# How does a minibinder fit a bacterial YceI-like protein?

How do you grip a surface where greasy side chains, aromatic rings and polar amides sit side by side? Covering the nonpolar parts frees them from water, but any polar group buried along with them needs a new partner. That is the problem posed by this site on a bacterial lipid/polyisoprenoid-binding YceI-like domain-containing protein.

Target sequence: MTTRKTVFFTLMLYTLGSVAALSAECVYMPDKDGFGFSFTAYGAPDKSYVVSQNTFKVYTLASPNGTLRGATIDIDATSLDTSADLSNGMGGYWAPGIAQLRDMNVVNGLFKQFANPGKIHAKVDSISGDRLSLLVTMNEVTAPVEMVLEEKDSMLHARGSFDLLEDFQADSAFAALEQICTIAWHKGKSWSDVDIEFHVPVQKDCS

Starting minibinder, 78 residues: MSIREEMYQIVQEVFRHLAKHNGVSKEDEDKLLSLLEDVYKKGDEESYKKLISFAKSIFPDFDVEQVEEALSFLINNN

Computed backbone of the complex, before any changes:
């Protein structure tokens, strides 16, 4: 019956076409001026203490081919800025300087204790469909972080997570951070897992 | 200047901002800063407890978490 063969052929074409149209044939051309990124860290035994929208003020972007694949960031981790979390309307008055105190503790207790102190590097290694592999280097360890992509209104959003201990062998630096921070600061527990995001305006070329 | 001295100076400014925001008297502000100096110089739990107790008494919405990290640093690195 022609209808059954036509439906099967149409489904095969749509399936093949969908895979080909959604696969790695598209090239993203980022607009560095609209780039942003942040990370989220956790405290308390139940992870209920959340410090979000943390970033670094000093970094250098490069995109040698004008594409997102192969783009890099070099971060001065001593430029840590956790002040956005305090301004989110979490309640009450937060005096100027509070984020600076937190930033100093994290910089001196964690990032300066890395084998390559105060430096973080990342490179977009590959992009396939809605997945991006980000190669992150810190503590002289390079590890891949898988990012999930979402494009909306010409803005590309990427989200992923890593673990400082499992992925970057940061046991010494993390222990140093906990020695600086007393039991009250992380509500009794610091967590080594970190959520990361970046966003960048893109033009997409799917020729 | 040492990291410990820098943190102490920032906590002094945080307390001055809190005092201004809450409209506390000059006398209470001076006592608050004196108790903070005791934490800086002595670096012990007794001076910490006295400071926190007084801060809670003069700041109606005081969230100790605002300064707790820095105060613990001053104590642990005396």
């Amino acid at each position: 019956m022609t209808t059954r063969k036509t439906v099967f052929f149409t489904l095969m074409l749509y399936t093949l076409g969908s895979v080909a149209a959604l696969s790695a044939e598209c090239v993203y051309m980022p607009d560095k001026d609209g780039f942003g990124f942040s990370f989220t860290a956790y405290g308390a035994p139940d992870k209920s203490y959340v410090v979000s929208q943390n970033t670094f003020k000093v970094y250098t972007l490069a995109s040698p081919n004008g594409t997102l694949r192969g783009a890099t960031i070099d971060i001065d981790a001593t430029s840590l800025d956790t002040s956005a979390d305090l301004s989110n309307g979490m309640g009450g008055y937060w005096a100027p300087g509070i984020a600076q105190l937190r930033d100093m503790n994290v910089v001196n207790g964690l990032f300066k204790q890395f084998a390559n102190p105060g430096k973080i590097h990342a490179k977009v290694d590959s992009i396939s469909g809605d997945r991006l592999s980000l190669l992150v280097t810190m503590n002289e360890v390079t590890a891949p972080v898988e990012m999930v992509l979402e494009e909306k209104d010409s803005m590309l959003h990427a989200r992923g997570s890593f673990d400082l201990l499992e992925d970057f062998q940061a046991d010494s630096a993390f222990a140093a951070l906990e020695q600086i921070c007393t039991i009250a600061w992380h509500k009794g527990k610091s967590w080594s897992d970190v959520d990361i995001e970046f966003h960048v305006p893109v033009q997409k070329d799917c020729s | 200047m040492s990291i410990r001295e820098e943190m102490y100076q920032i906590v002094q400014e945080v307390f001055r901002h809190l005092a201004k925001h809450n409209g506390v008297s000059k006398e209470d502000e001076d006592k608050l800063l004196s108790l903070l100096e005791d934490v800086y110089k002595k670096g012990d739990e007794e001076s910490y407890k006295k400071l926190i107790s007084f801060a809670k008494s003069i700041f109606p919405d005081f969230d100790v978490e605002q300064v707790e990290e820095a105060l613990s640093f001053l104590i642990n690195n005396n």

Every structure here, and every verdict on whether binding rises, falls or holds, is computed rather than measured.

At the start, the binder's helix 1 lays Met7, Ile10, Val11 and Val14 along a target helix that includes Gly97, Leu101 and Met104. Farther along, the binder's Leu18 and His21 meet Tyr93 in the adjoining target loop. Helix 4 of the binder reaches the same loop, with Gln66 hydrogen bonding to the backbone of Tyr93. Each trial mutates the best design so far and is compared with it.

## Along the target's helix and adjoining loop

Before I put M7G+H17Y+D63P+E65A on the order sheet, does it hurt binding? No, it is predicted to be essentially neutral, so the starting design stays. Gly7 gives up methionine's packing against the target's Met104 and Asn105, while Tyr17 covers the target's Ala95 as well as Pro96. On helix 4, Pro63 and Ala65 settle against the target's Trp94 and Tyr49, respectively. The binder also shifts, bringing its Phe73 onto the target's Leu101. Gains may offset losses, but the mutations cannot be judged separately.

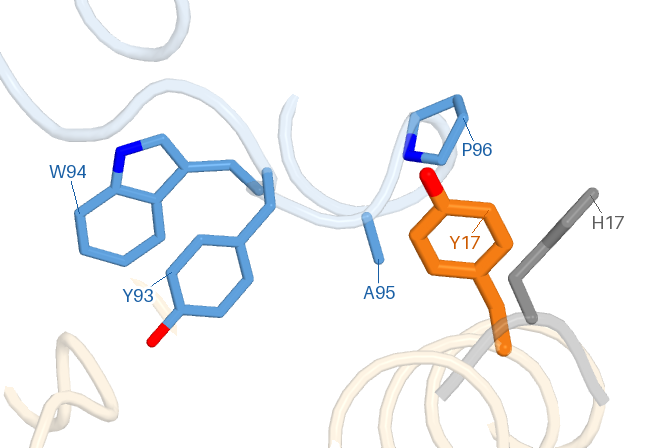
H17Y beside the target's Tyr93, Trp94, Ala95 and Pro96, with the old side chain gray, the new one orange and target residues blue. Here and below, any dashes link polar atoms that lie close in one sampled model; the text goes by what most predictions agree on, which may be fewer bonds.

Any binding penalty from H17D? None; the prediction is a bonus, and Asp17 is carried forward. This helix 1 position trades histidine's contact with the target's Pro96 for one with Ala95. A short, charged side chain may sit comfortably at the edge of the site, but so small a change in contacts does not really explain the gain.

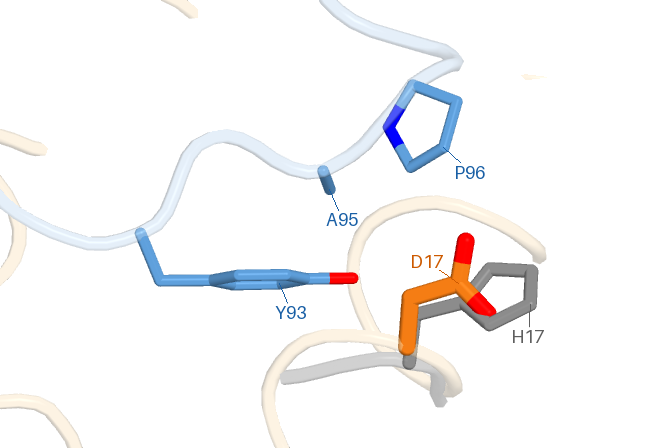
H17D near the target's Tyr93, Ala95 and Pro96.

Would I3L help or hurt the interaction with the target? Neither, really, as modelled, and Ile3 stays. Near the beginning of helix 1, isoleucine now only grazes the target's Met104 and Asn108. Leucine, which branches farther from the backbone, rests against both, but closer contact at this end seems to be worth little.

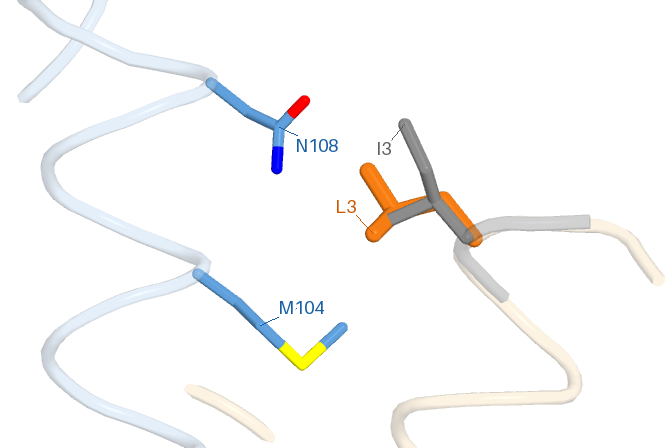
I3L beside the target's Met104 and Asn108.

Would the binder bind better or worse after F62H? Far better, by prediction, and His62 joins the best design so far. On helix 4, phenylalanine leans on the target's Ile98, whereas histidine lies against Trp94 and hydrogen bonds to the backbone of Tyr93. A ring with polar nitrogens plausibly suits a loop offering both aromatic surface and backbone partners.

The whole binder moves too, which may contribute. Its Gln66 gains a hydrogen bond to the target's Ala95 backbone, and its Met7 and Phe73 reach the target's Leu101. In exchange, its Val14 and Ala70 part from the target's Ile98 and Leu101, respectively.

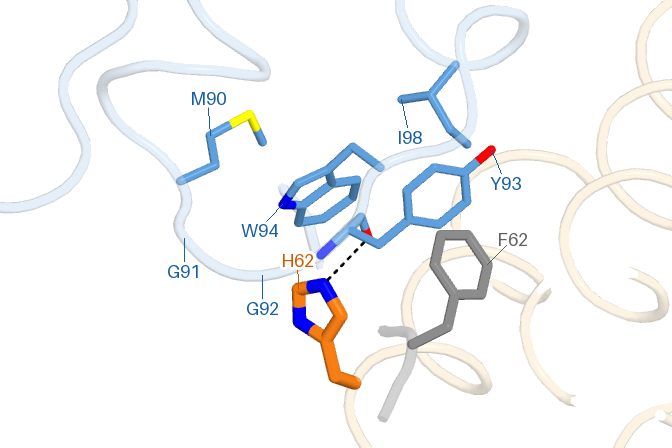
F62H with the target's Met90 through Trp94, and Ile98.

Before I order M7D, does it hurt binding to the target? Yes, predicted binding suffers, and Met7 is retained. Methionine stretches from helix 1 across the target's Leu101, Met104 and Asn105, while aspartate merely brushes Met104. Lost packing and a charge beside nonpolar side chains are the likely costs. Size may not be the whole story, since glycine is tolerated here in the first trial, albeit with other mutations and a different pose.

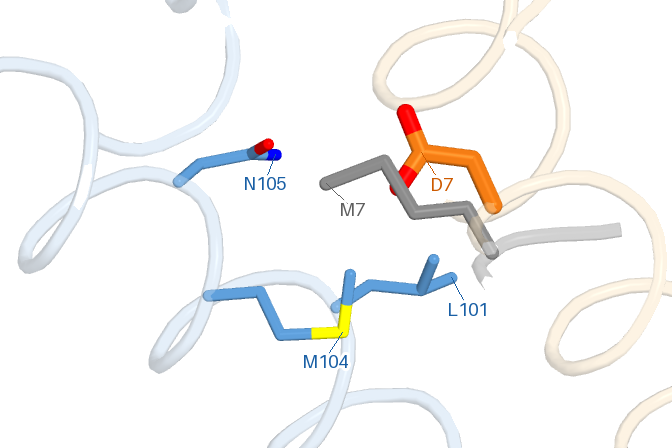
M7D facing the target's Leu101, Met104 and Asn105.

## Helix 4 and its neighbours

Any binding penalty from S72V? None is predicted, and no bonus either, so Ser72 stays. Serine has no lasting contact with the target, while valine reaches the target's Ile183 and His186. The added nonpolar surface finds partners, but they apparently contribute little.

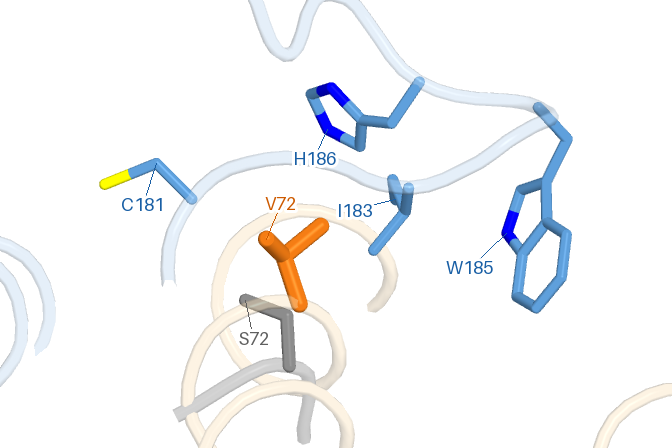
S72V near the target's Cys181, Ile183, Trp185 and His186.

Would F73L help or hurt? Neither, according to the prediction, and Phe73 remains. The ring spans the target's Leu101, Arg102 and Asn105. Leucine lets go of Arg102 but keeps the others, which suggests that this helix 4 position does not need an aromatic side chain.

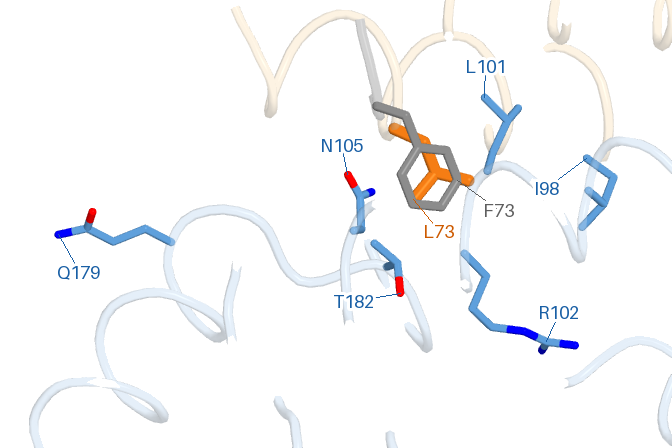
F73L with target residues including Leu101, Arg102 and Asn105.

Would the binder bind better or worse after Y48F+H62L+Q66M+E68Y? Far worse, as computed, and the set is dropped. Leu62 and Met66 cannot make the side-chain hydrogen bonds that histidine and glutamine offer the target's loop backbone. Leu62 loses steady contact, and in a shifted pose Met66 lies among the target's Met90, Trp94, Ala184 and Trp185. On helix 3, Phe48 lacks tyrosine's contact with Trp185, while binder position 68 has no steady partner either way. The lost loop bonds are a plausible cause, though no mutation is tested alone.

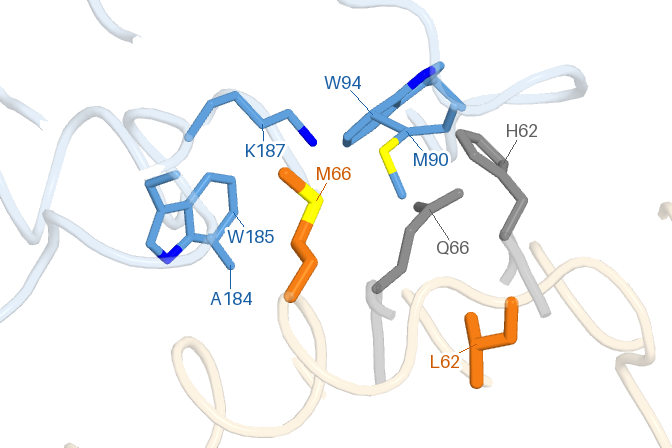
Q66M and H62L near the target's Met90, Trp94, Ala184 and Trp185, with the old binder laid onto the new pose.

## The target's helical face and tryptophans

Before M7Y+I10V+E13S+E69N goes on the order sheet, does it hurt binding? No, it is actually predicted to help, and all four mutations are carried forward. Tyr7 still covers the target's Leu101 and Met104, and adds hydrogen bonds to the backbone of Met104 and Asn105 and the side chains of Asn105 and Asn108. A ring tipped with a hydroxyl seems well matched to this mixed surface, although the credit belongs to the set.

Val10 keeps isoleucine's contacts with the target's Gly97, Gln100 and Leu101. Ser13 skims the target's Gly97 instead of Gln100, and Asn69 meets the target's Trp185 instead of Ile98. The binder's Glu6 loosens from the target's Met104.

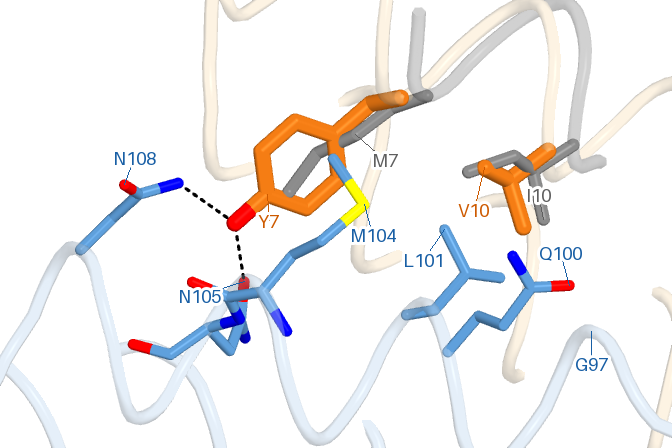
M7Y and I10V along the target's Gly97, Gln100, Leu101, Met104, Asn105 and Asn108.

Is there a binding penalty from E65M? None is expected, nor any bonus, so Glu65 stays. Glutamate makes no consistent contact from helix 4, whereas methionine lies against the target's Trp94 and Trp185. Methionine often pairs well with aromatic rings, so the contacts leave the lack of gain unexplained.

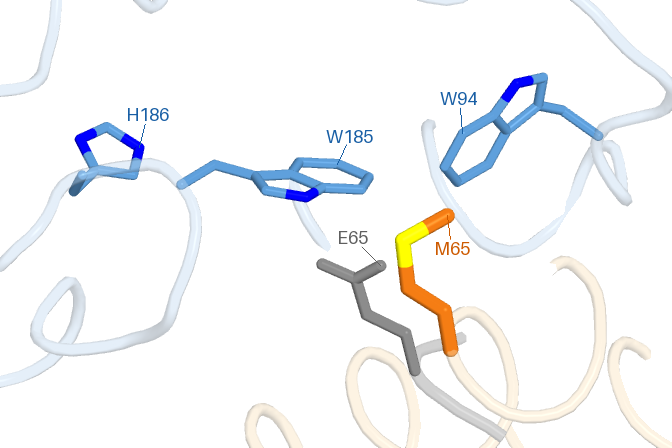
E65M beside the target's Trp94, Trp185 and His186.

Would Y7D+D17G+E65L+Q66N help or hurt the interaction? It is predicted to hurt badly, and is not kept. The variant cannot be placed reliably on the target, so its contacts are unknown. It replaces Tyr7, which grips the target's helix, and shortens Gln66, which bonds to the target's loop. Glycine at binder position 17 may also loosen helix 1, while Leu65 replaces a residue with no steady partner. Disturbing both binder helices at once could explain the size of the loss.

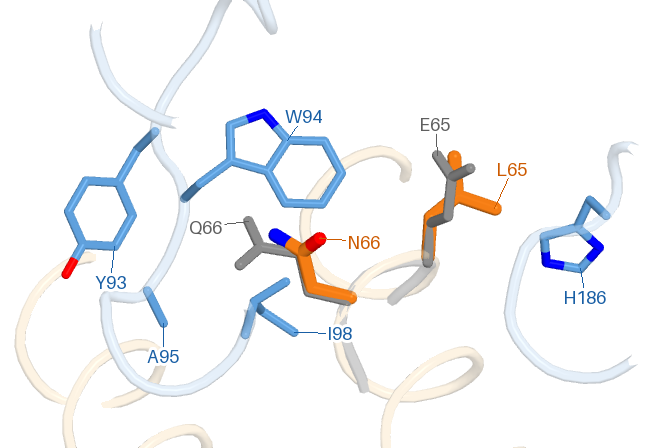
Q66N and E65L near the target's Tyr93, Trp94 and Ala95, with the variant laid onto the earlier design's pose.

Would binding be better or worse after N69Q? Neither; it is expected to be similar, and Asn69 remains. Glutamine carries the same amide one carbon farther out from helix 4, touching the target's Trp94 as well as Trp185. As at binder position 65, more contact with these tryptophans brings no evident reward.

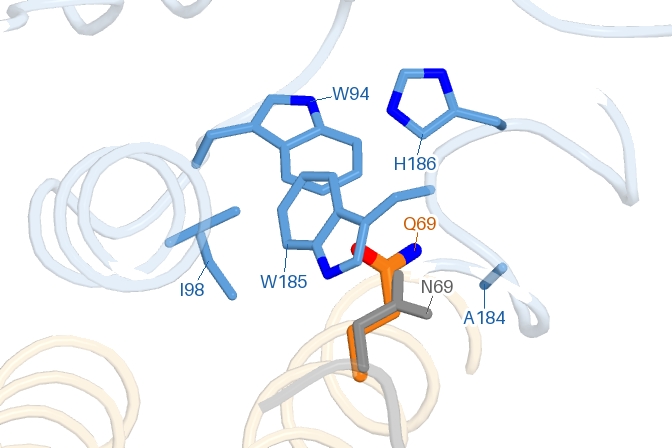
N69Q with target residues including Trp94 and Trp185.

Before I order Y7N, tell me: does it hurt binding? Yes, modelled binding suffers, so Tyr7 stays. Asparagine still touches the target's Leu101, but loses the packing against Met104 and the hydrogen bonds along that helix. The binder's Phe73 also slips off the target's Arg102. Polarity alone appears insufficient: tyrosine probably supplies both the surface to cover the helix and the length to reach its polar groups.

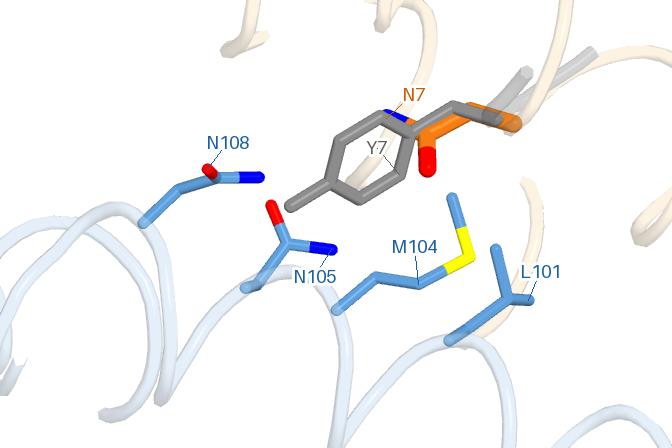
Y7N facing the target's Leu101, Met104, Asn105 and Asn108.

## The nonpolar centre and its rim

Any binding penalty from E6L+S13T+V14N+N69D? Yes, a large predicted one, and the set is discarded. No dependable pose emerges, so only the old contacts offer clues. The binder's Glu6 and Ser13 hardly reach the target, but Val14 nestles against the target's Ala95, Gly97 and Ile98, and Asn69 against the target's Trp185. An amide on that nonpolar patch, or a charge beside the tryptophan, could be costly to remove from water. This trial cannot separate the causes.

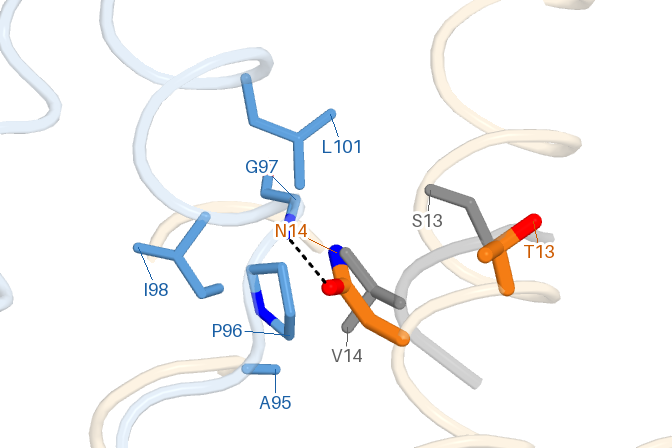
V14N and S13T with the target's Ala95, Pro96, Gly97, Ile98 and Leu101.

Would V10E+V14A+Q66A+F73L help or hurt? Hurt, and severely in the prediction, so the best design so far stands. Glu10 brings a charge against the target's Leu101 and Met104, leaving valine's place by Gly97 and Gln100. Ala14 touches the target's Gly97 and Leu101 but loses Ala95 and Ile98. Ala66 meets the target's Trp94 and Trp185 without glutamine's backbone hydrogen bonds.

As the binder shifts, its Leu73 loses steady contact, and its Leu18 and His62 come away from the target's loop. F73L alone is neutral in an earlier design, so suspicion falls mainly on the other three mutations.

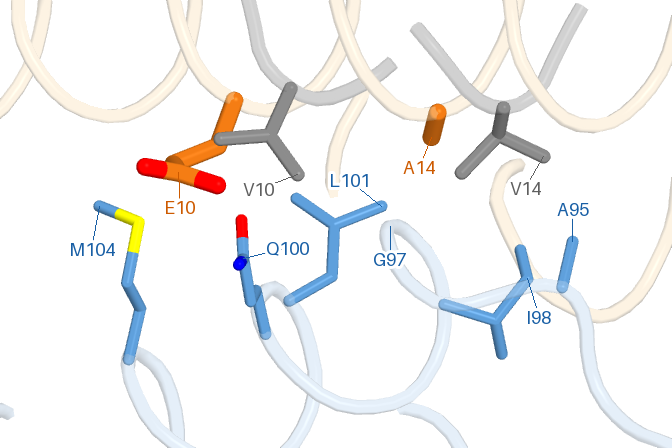
V10E and V14A near the target's Ala95, Gly97, Ile98, Leu101 and Met104.

Would the binder bind better or worse after F73N? Neither; computed binding is similar, and Phe73 is kept. Asparagine stays against the target's Leu101, leaves Arg102 and hydrogen bonds to Asn105. Meanwhile the binder's Asn77 loses its own bond to Asn105, and its Gln66 gains contact with the target's Ile98. One polar partner may simply be substituting for another.

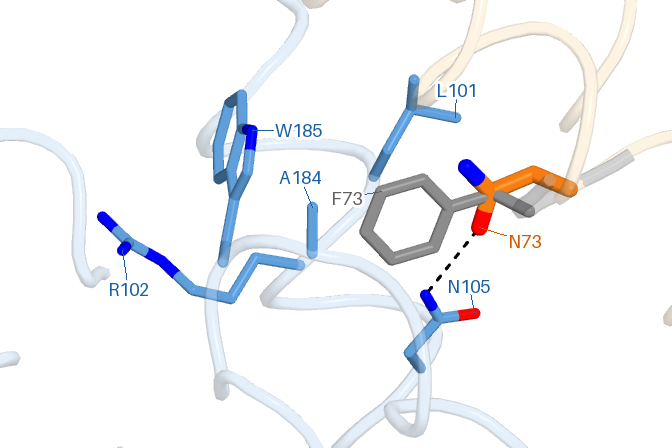
F73N with target residues including Leu101, Arg102 and Asn105.

Before I put I3L+S13A+L18H+F73A on the order sheet, does it hurt binding? No, the prediction is essentially neutral, and the set is not adopted. Leu3 sits closer against the target's Asn108, Ala13 gives up a faint contact, and His18 adds the target's Ala95 to leucine's contact with Tyr93. Of phenylalanine's target partners, Ala73 retains only Leu101. The binder's Tyr7 also loses its hydrogen bond to Asn108. These positions appear tolerant, although opposing effects could be cancelling.

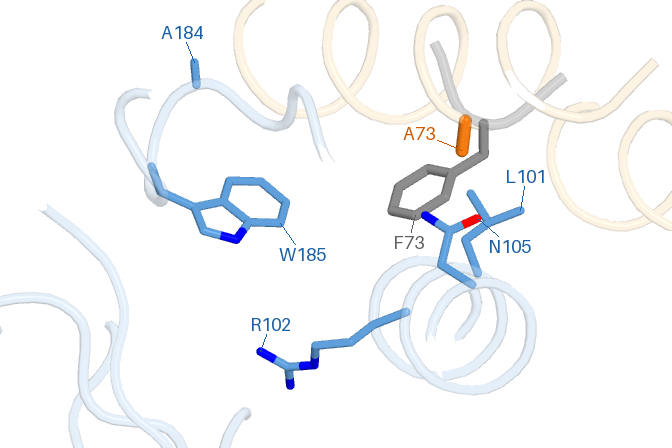
F73A near the target's Leu101, Arg102, Asn105, Ala184 and Trp185.

## The whole interface

Which design comes out best? The one carrying M7Y+I10V+E13S+H17D+F62H+E69N, which is predicted to bind far better than the start and has a confidently modelled interface.

Its sequence: MSIREEYYQVVQSVFRDLAKHNGVSKEDEDKLLSLLEDVYKKGDEESYKKLISFAKSIFPDHDVEQVENALSFLINNN

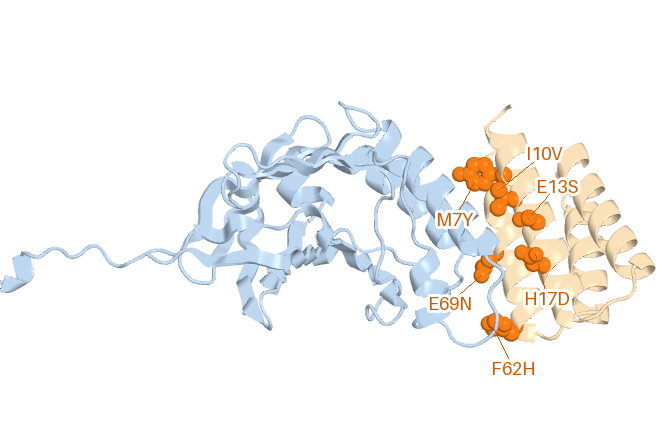
The final complex, with the target pale blue, the binder pale orange and side chains that differ from the start as orange spheres.

So what does this target want from a binder? Along helix 1, the predictions favor compact nonpolar side chains, here Val10, Val11 and Val14, over the target's Gly97, Ile98 and Leu101. At binder position 7 they favor a long side chain that can pack, with tyrosine also reaching the polar groups around the target's Asn105. Aspartate is preferred to histidine at binder position 17, for reasons the contacts leave unclear.

On helix 4, they favor polar side chains that can also lie against the target's Trp94. The binder's Gln66 bonds to the backbone of the target's Tyr93 and Ala95. Histidine is strongly preferred to phenylalanine at binder position 62, though in the final model it retains the Trp94 contact without its earlier hydrogen bond. Binder position 73 accepts varied side chains, and extra packing from positions 3, 65, 69 or 72 earns little.

The predictions argue most directly against short polar or acidic residues at binder position 7. On the evidence of combined mutations only, they also discourage putting charged or polar groups at binder positions 10 and 14, or replacing Gln66 with a side chain that cannot bond to the target's loop.